# Mutating a minibinder against RsfS

A tryptophan on a β-strand sits amid the binding site on the ribosomal silencing factor RsfS from Clostridia, with charged side chains to one side and a helical phenylalanine and tyrosine to the other. The binder is a helical protein of 87 residues. Every structure and binding effect described here is computed, not measured.

Target sequence: MTSLDMTKKIASVLDAKKAQDIKAIRISKVTSIADYFIIASATNTTQVKALADEVEDQMTKLGYEPKAVEGYVSASWIVLDYYDVIVHIFCGDIREFYSLERLWSDGDSVDLSDVLTED

Starting binder: GLEEFLKELIEKAKGFIPLQVVLEHMLVYYQRIKAGIDPARNVEKIEFLIKILKSALERFKKVGGSEELDELIKMTEEFVEKFKASQ

Predicted structure:
Amino acid sequence: MTSLDMTKKIASVLDAKKAQDIKAIRISKVTSIADYFIIASATNTTQVKALADEVEDQMTKLGYEPKAVEGYVSASWIVLDYYDVIVHIFCGDIREFYSLERLWSDGDSVDLSDVLTED
Amino acid sequence: GLEEFLKELIEKAKGFIPLQVVLEHMLVYYQRIKAGIDPARNVEKIEFLIKILKSALERFKKVGGSEELDELIKMTEEFVEKFKASQ
Repeated sequence: MTSLDMTKKIASVLDAKKAQDIKAIRISKVTSIADYFIIASATNTTQVKALADEVEDQMTKLGYEPKAVEGYVSASWIVLDYYDVIVHIFCGDIREFYSLERLWSDGDSVDLSDVLTED
Repeated sequence: GLEEFLKELIEKAKGFIPLQVVLEHMLVYYQRIKAGIDPARNVEKIEFLIKILKSALERFKKVGGSEELDELIKMTEEFVEKFKASQ
């Protein structure tokens, strides 16, 4: 599975689990850390954990394990490191202070319209 | 050392949730580097967090006006400078 295919699969999983404001950014030309960031929000730490658990469960079923998981216990900001794809799941308003979309605006926004539900 | 400085900074950042959370992630990455666990990737992760911190600190400076916040900003900038010098 390509890193773009993985990004879109993870976006689909987050959407099905009702994550808020799902965004993806291609950053491969800006930094070596990964090819893509995928970013989502939830209203509380229980939901942040549930989103991370579902992503990990679905990716494990496809044969992919994360290199690392950070921030799971407090669940204010969970990071799932899938090597070339990094998943950021934020609780509440903390995402606004970090402005990841703005800080990596040199990257390309990924069109997720084919995997996100419109309604 | 630098790890102990970061732990003290995290304690002082309690209640400033966005800063506290970034510093907690940074401590994990720093501890991995010291332990020899994937040090190149964890340096990249700290550099990513420094970009976030620089933007956040500029916004906090504009708001300013508390002695606790001013001290926290100064300590955070000191940690960043010391970490960069160590690389």

The binder's second and third helices meet the target's Trp77, Phe97 and Tyr98, while its Arg32, Asp38, Arg41 and Lys45 form salt bridges. Each trial mutates the incumbent, the best binder so far, and is judged against it.

## Trial 1: leucine in place of Glu44

Leucine at 44 is predicted to make the binder bind better. This helix 3 position gives up a hydrogen bond to the target's Ser32 but stays against the target's Ile33, plausibly a better neighbor for a hydrocarbon than for a carboxylate. The mutation is kept.

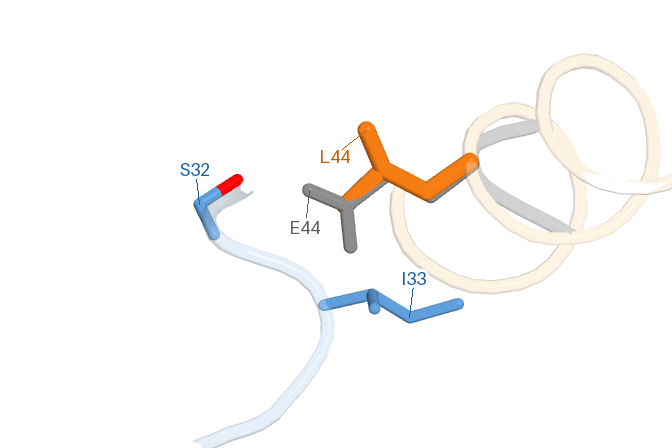
Leucine in place of Glu44 near target Ser32 and Ile33, with the old side chain gray, the new one orange and the target blue. Each close-up shows one of several predicted models, with close polar atoms joined by dashes; the text follows the consensus of the predictions, so the two can differ.

## Trial 2: isoleucine in place of Arg41, tyrosine in place of Phe48

This variant's computed affinity falls far below the incumbent's. No reliable pose emerges. Isoleucine cannot reproduce arginine's salt bridge to target Asp81 or its hydrogen bonds to the target backbone at Ile33 and Tyr83. Tyrosine adds a hydroxyl among the target's largely nonpolar Phe37, Trp77, Leu100 and Trp104. Either helix 3 change could be responsible.

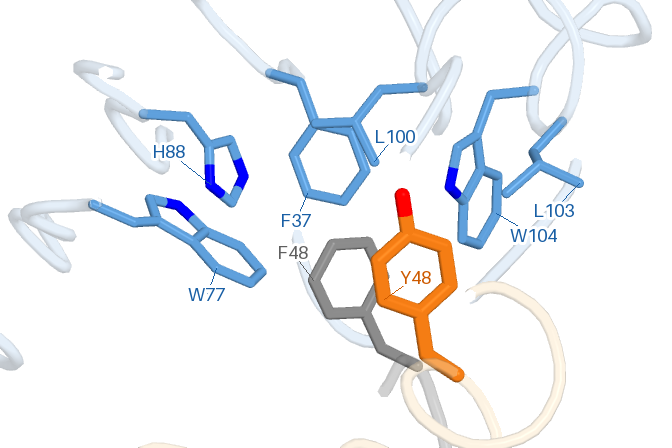
Tyrosine in place of Phe48, overlaid on the earlier pose, with target Phe37, Trp77, Leu100 and Trp104.

## Trial 3: glycine in place of Arg32, methionine in place of Arg41

Modeling suggests that with these two mutations the binder loses much of its affinity. Its placement is again uncertain. Arg32, on helix 2, pairs with target Glu70, and Arg41 with target Asp81. Leaving both acids short of a partner is a likely cause, though the individual costs are unknown.

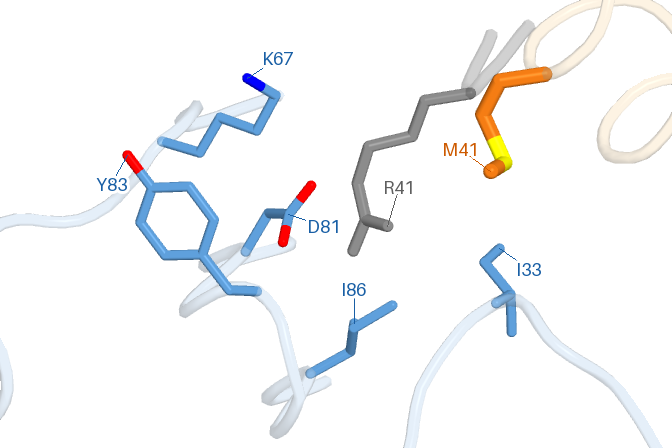
Methionine in place of Arg41, overlaid on the earlier pose, with target Ile33, Asp81 and Tyr83.

## Trial 4: serine in place of Val21, glycine in place of Ser66

With this pair, binding is expected to increase. Valine on helix 2 rests against the target's Ser76, Trp77 and Ile94, whereas serine only grazes the surface. Loop position 66 has no lasting contact either way. Binder Ile17 now reaches target Ile94, and binder Phe60 reaches target Tyr98, so the helices may settle differently. Both mutations are kept, and neither can be credited alone.

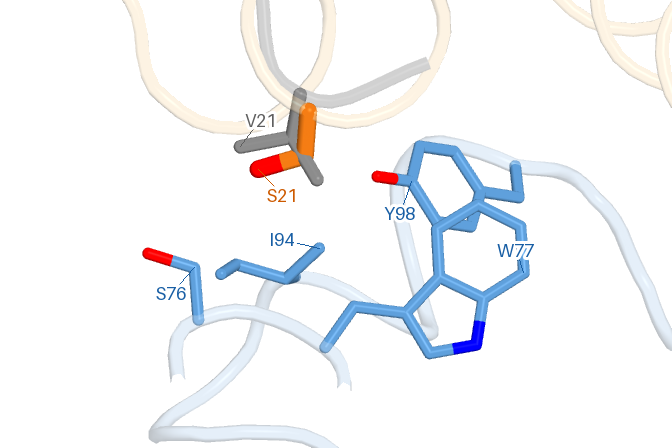
Serine in place of Val21, with target Ser76, Trp77, Ile94 and Tyr98.

## Trial 5: aspartate in place of Pro18

Swap in aspartate at 18 and the predicted binding ends up much weaker. Like proline, it lies against target Phe97 and makes a backbone hydrogen bond to target Tyr98. It also touches target Ile94, but the binder's Phe16 and Ile17 lose their contacts. A charge probably suits this nonpolar patch poorly, and proline may help shape the start of helix 2.

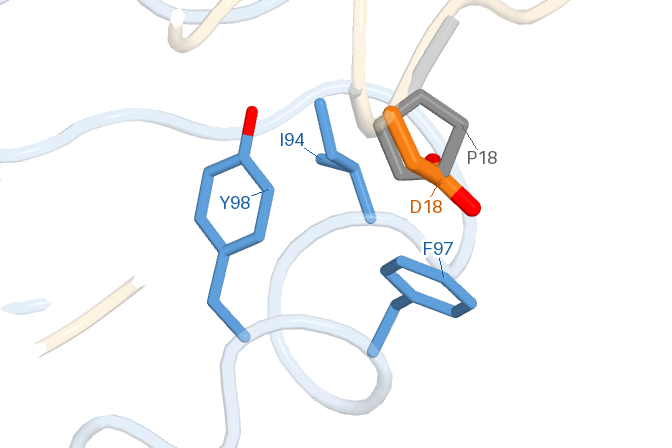
Aspartate in place of Pro18, with target Ile94, Phe97 and Tyr98.

## Trial 6: leucine in place of Glu24

For predicted binding, leucine at 24 is strongly detrimental. The helix 2 glutamate only brushes target Ser74, and leucine finds no stable partner. Binder Ile17 and Phe60 lose their recently gained contacts, but the local contacts do not explain so large a drop.

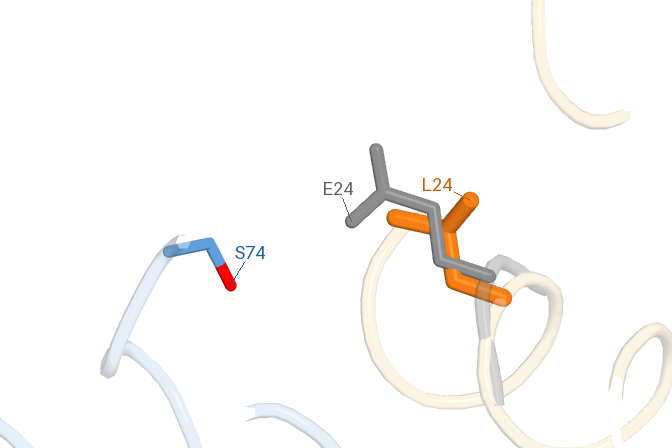
Leucine in place of Glu24, with target Ser74.

## Trial 7: histidine in place of Ser21

Histidine at 21 makes the binder bind far worse in the model. It gains packing and a hydrogen bond with target Ser76, while binder Phe16 leaves target Phe97. The ring may be too bulky here, and an added hydrogen bond does not guarantee a gain.

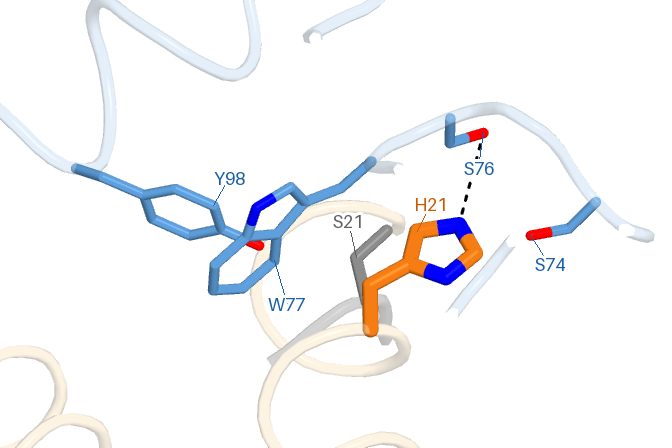
Histidine in place of Ser21, with target Ser76, Trp77 and Tyr98.

## Trial 8: aspartate in place of Pro18, histidine in place of Arg41

This variant's predicted affinity is sharply decreased. Histidine hydrogen-bonds to target Asp81 but loses arginine's salt bridge and its bonds to the target backbone. Asp18 keeps proline's contacts, yet it already causes a large drop alone, so histidine's share is unclear.

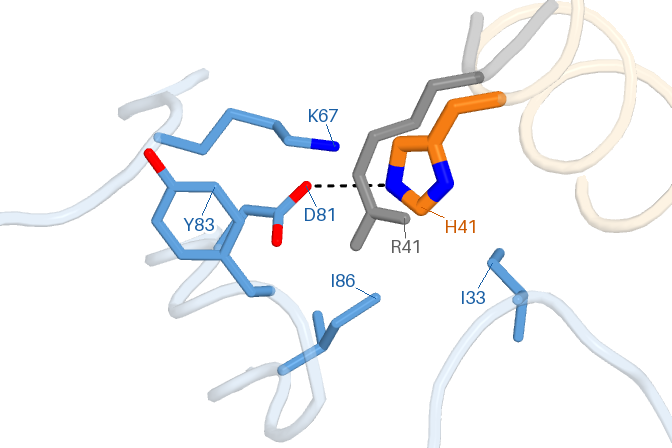
Histidine in place of Arg41, with target Ile33, Asp81 and Tyr83.

## Trial 9: glutamine in place of Phe16, lysine in place of Arg59

Modeling suggests that with this pair the binder gains affinity. Loop residue 16 lets go of target Phe97, which binder Val63 now touches. On helix 3, lysine preserves arginine's packing against Phe97 and its hydrogen bonds to that residue's backbone and target Ser99. Binder Ser55 gains a backbone hydrogen bond with target Arg102. Which mutation helps is unresolved, and both join the incumbent.

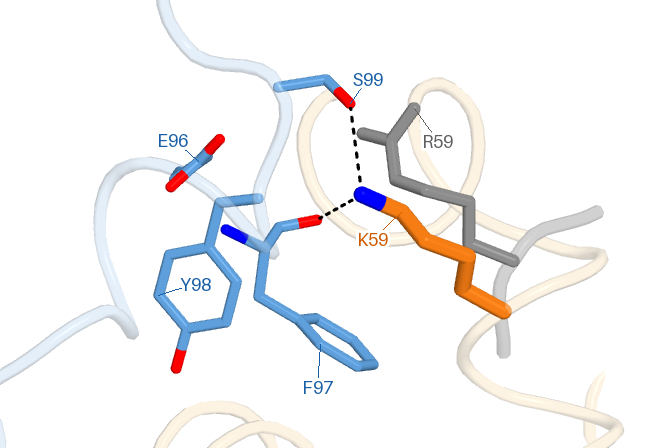
Lysine in place of Arg59, with target Glu96, Phe97 and Ser99.

## Trial 10: aspartate in place of Pro18

With aspartate at 18 in the new incumbent, binding is expected to decrease. Its contacts with target Phe97 and Tyr98 match proline's, though binder Val22 slips off target Trp77. The cost again seems to lie in charge or backbone shape.

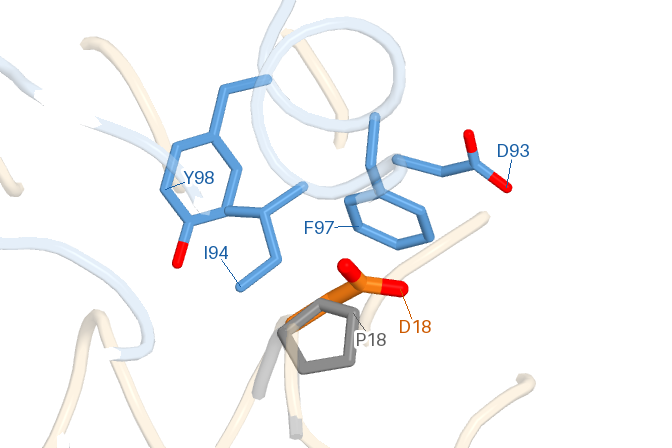
Aspartate in place of Pro18, with target Ile94, Phe97 and Tyr98.

## Trial 11: aspartate in place of Pro18, proline in place of Ser21

Swap in both and the result is a weaker predicted binder. Pro21 fits against the target's Ser76 and Trp77 more closely than serine does, and Asp18 holds the usual contacts. The extra packing does not rescue the aspartate variant.

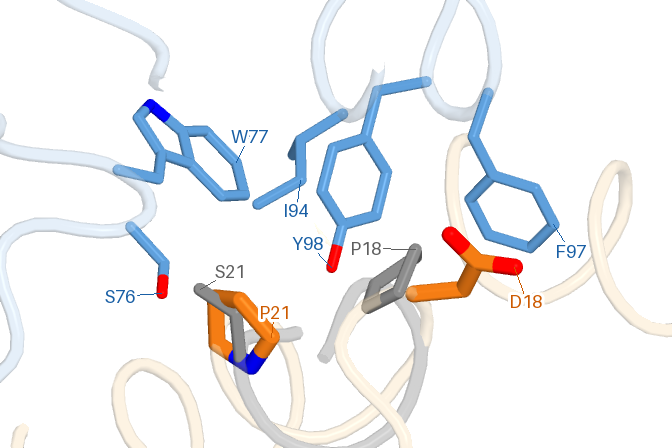
Aspartate in place of Pro18 and proline in place of Ser21, with target Ser76, Trp77, Phe97 and Tyr98.

## Trial 12: aspartate in place of Pro18, glutamate in place of Lys74

As far as modeled binding goes, this pair is detrimental. Binder position 74, on helix 4, stays clear of the target with either charge. Asp18 still lies on target Phe97 and is the likelier cause, given its effect alone.

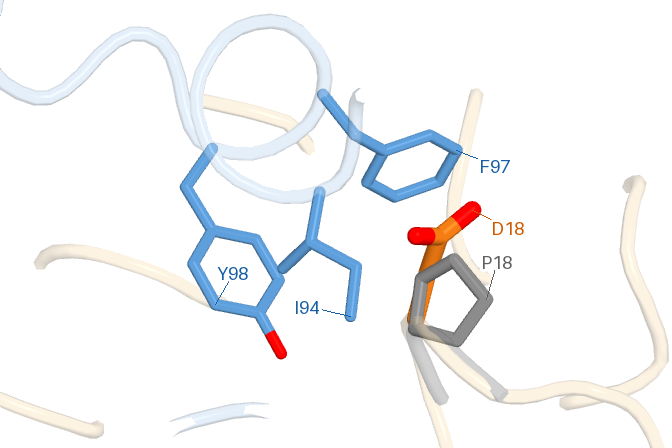
Aspartate in place of Pro18, with target Ile94, Phe97 and Tyr98.

## Trial 13: glutamate in place of Lys59

Glutamate at 59 is predicted to make the binder bind worse. It still touches target Phe97 but loses the hydrogen bonds to that backbone and to target Ser99. Lysine and arginine can donate to a backbone carbonyl and a carboxylate cannot, which probably explains the loss.

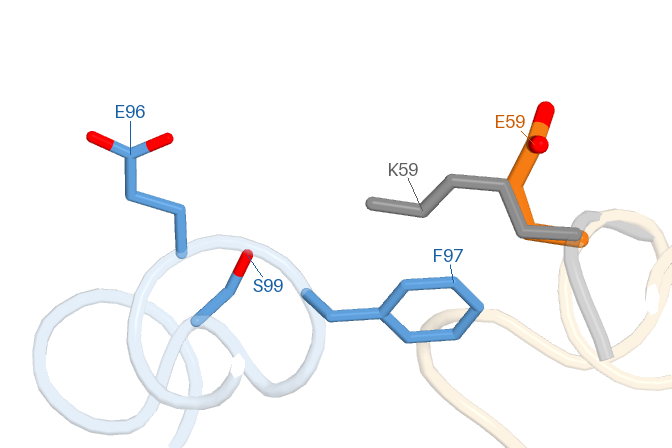
Glutamate in place of Lys59, with target Glu96, Phe97 and Ser99.

## Trial 14: valine in place of Ile33

This variant's computed affinity roughly matches the incumbent's. The binder's own residue 33, on helix 2, has no persistent target contact before or after, so trimming one carbon plausibly matters little. The incumbent stays.

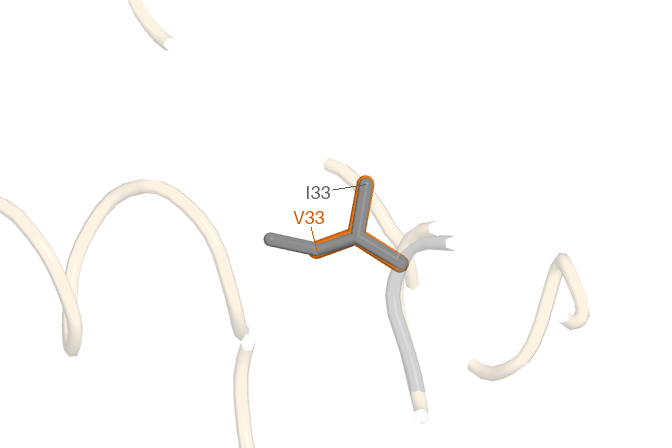
Valine in place of binder Ile33, with no target residue close enough to draw.

## Trial 15: valine in place of Ile52, alanine in place of Leu57

Modeling suggests that these helix 3 mutations cost the binder affinity. Ile52 spans the target's Trp77, Tyr98 and Leu100, but valine keeps only Tyr98 and picks up Leu103. Position 57 is off the interface, though alanine could loosen the binder's own packing. Either could contribute.

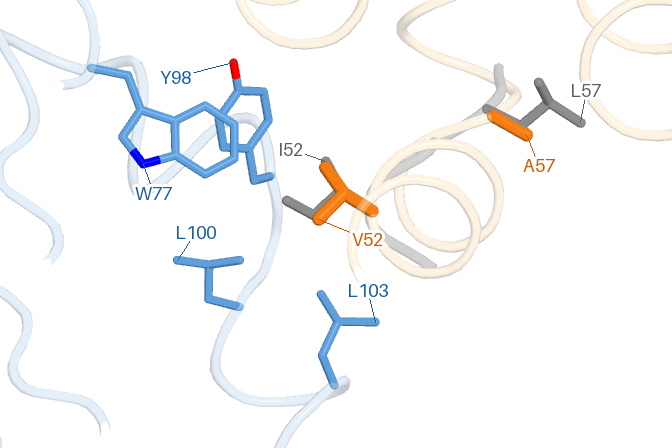
Valine in place of Ile52 and alanine in place of Leu57, with target Trp77, Tyr98, Leu100 and Leu103.

## Trial 16: phenylalanine in place of Lys59

With phenylalanine at 59, binding is expected to fall steeply. The complex has no dependable pose. The bulky ring cannot supply lysine's hydrogen bonds to target Phe97 and Ser99, again suggesting a need for a flexible donor.

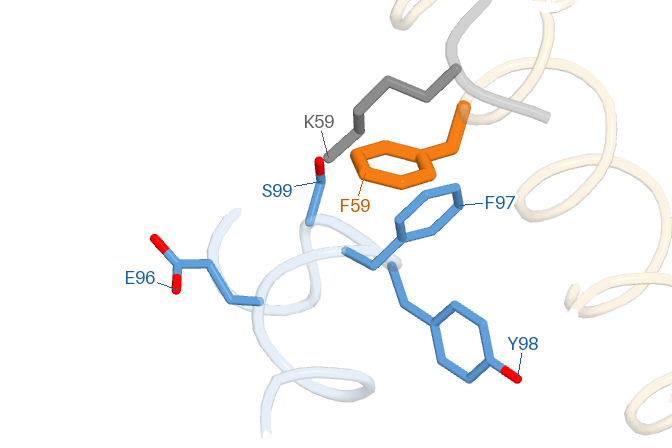
Phenylalanine in place of Lys59, overlaid on the earlier pose, with target Phe97, Tyr98 and Ser99.

## Trial 17: aspartate in place of Pro18, histidine in place of Arg41

Swap this pair into the present incumbent and predicted binding ends up far weaker. Asp18 retains proline's contacts, while histidine again trades the salt bridge and backbone bonds for a hydrogen bond to target Asp81. The drop exceeds that of Asp18 alone in trial 10, which suggests that losing Arg41 has its own cost.

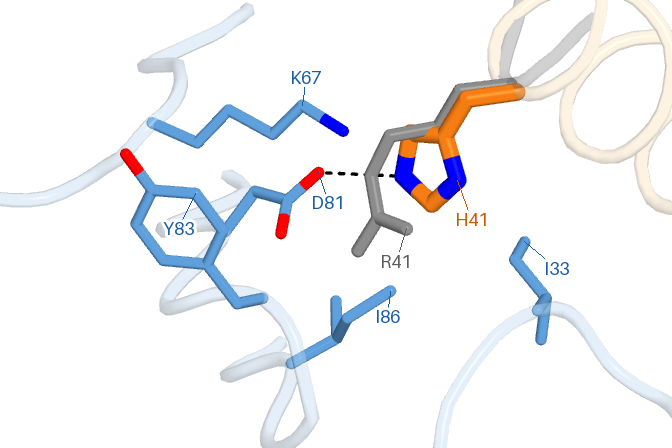
Histidine in place of Arg41, with target Ile33, Lys67, Asp81 and Tyr83.

## Trial 18: glutamine in place of His25, isoleucine in place of Phe48

For predicted binding, this combination is highly detrimental. Glutamine on helix 2 preserves histidine's packing and hydrogen bond with target Trp77. Residue 48 shifts from the target's Phe37 and Leu103 to its Ile33 and Trp104. That makes the lost phenyl ring the likelier cause, though it is not tested alone.

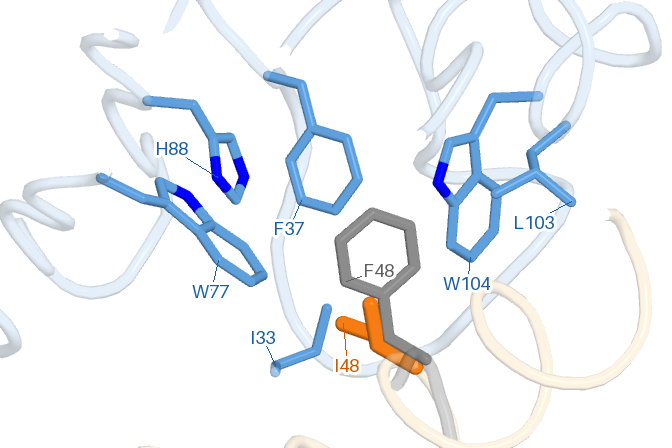
Isoleucine in place of Phe48, with target Ile33, Phe37, Leu103 and Trp104.

## Trial 19: tyrosine in place of Val22

Tyrosine at 22 makes the binder bind about the same in the model. This helix 2 residue exchanges target Trp77 for packing and a backbone hydrogen bond with target Tyr98, while binder Ile52 loses Trp77. Gains and losses may cancel, and the incumbent stays.

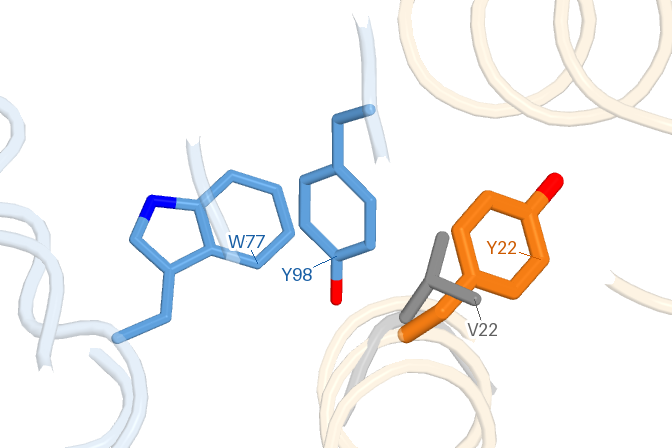
Tyrosine in place of Val22, with target Trp77 and Tyr98.

## The resulting design

The best design comes from trial 9 and carries Gln16, Ser21, Leu44, Lys59 and Gly66. It is predicted to bind far better than the start, with a confidently modeled interface.

Final binder: GLEEFLKELIEKAKGQIPLQSVLEHMLVYYQRIKAGIDPARNVLKIEFLIKILKSALEKFKKVGGGEELDELIKMTEEFVEKFKASQ

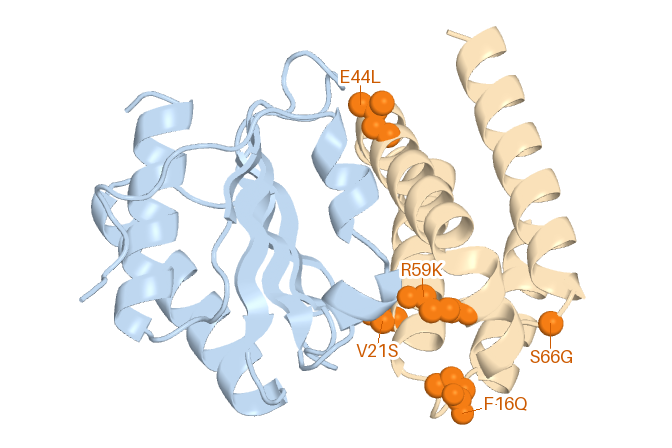
The final complex, with the target pale blue, the binder pale orange and side chains that differ from the start as orange spheres.

## What RsfS wants from a binder

The predictions favor a nonpolar center: binder Phe48 against target Phe37 and Leu103, and binder Ile52 across target Trp77, Tyr98 and Leu100, although both are changed only in pairs. Binder His25 and Leu49 also cover Trp77. Binder Pro18 suits target Phe97, and binder Leu44 suits target Ile33.

Around that center, they favor long, positive side chains: binder Arg32, Arg41 and Lys45 facing target Glu70 and Asp81, and lysine or arginine at 59 donating to the target's Phe97 backbone and Ser99. They also favor a small residue at binder position 21 and keeping Glu24, while tolerating tyrosine at 22 and valine at 33.

They disfavor aspartate at 18, histidine at 21, leucine at 24, glutamate or phenylalanine at 59, and every tested pair that removes the binder's Arg41 or Phe48.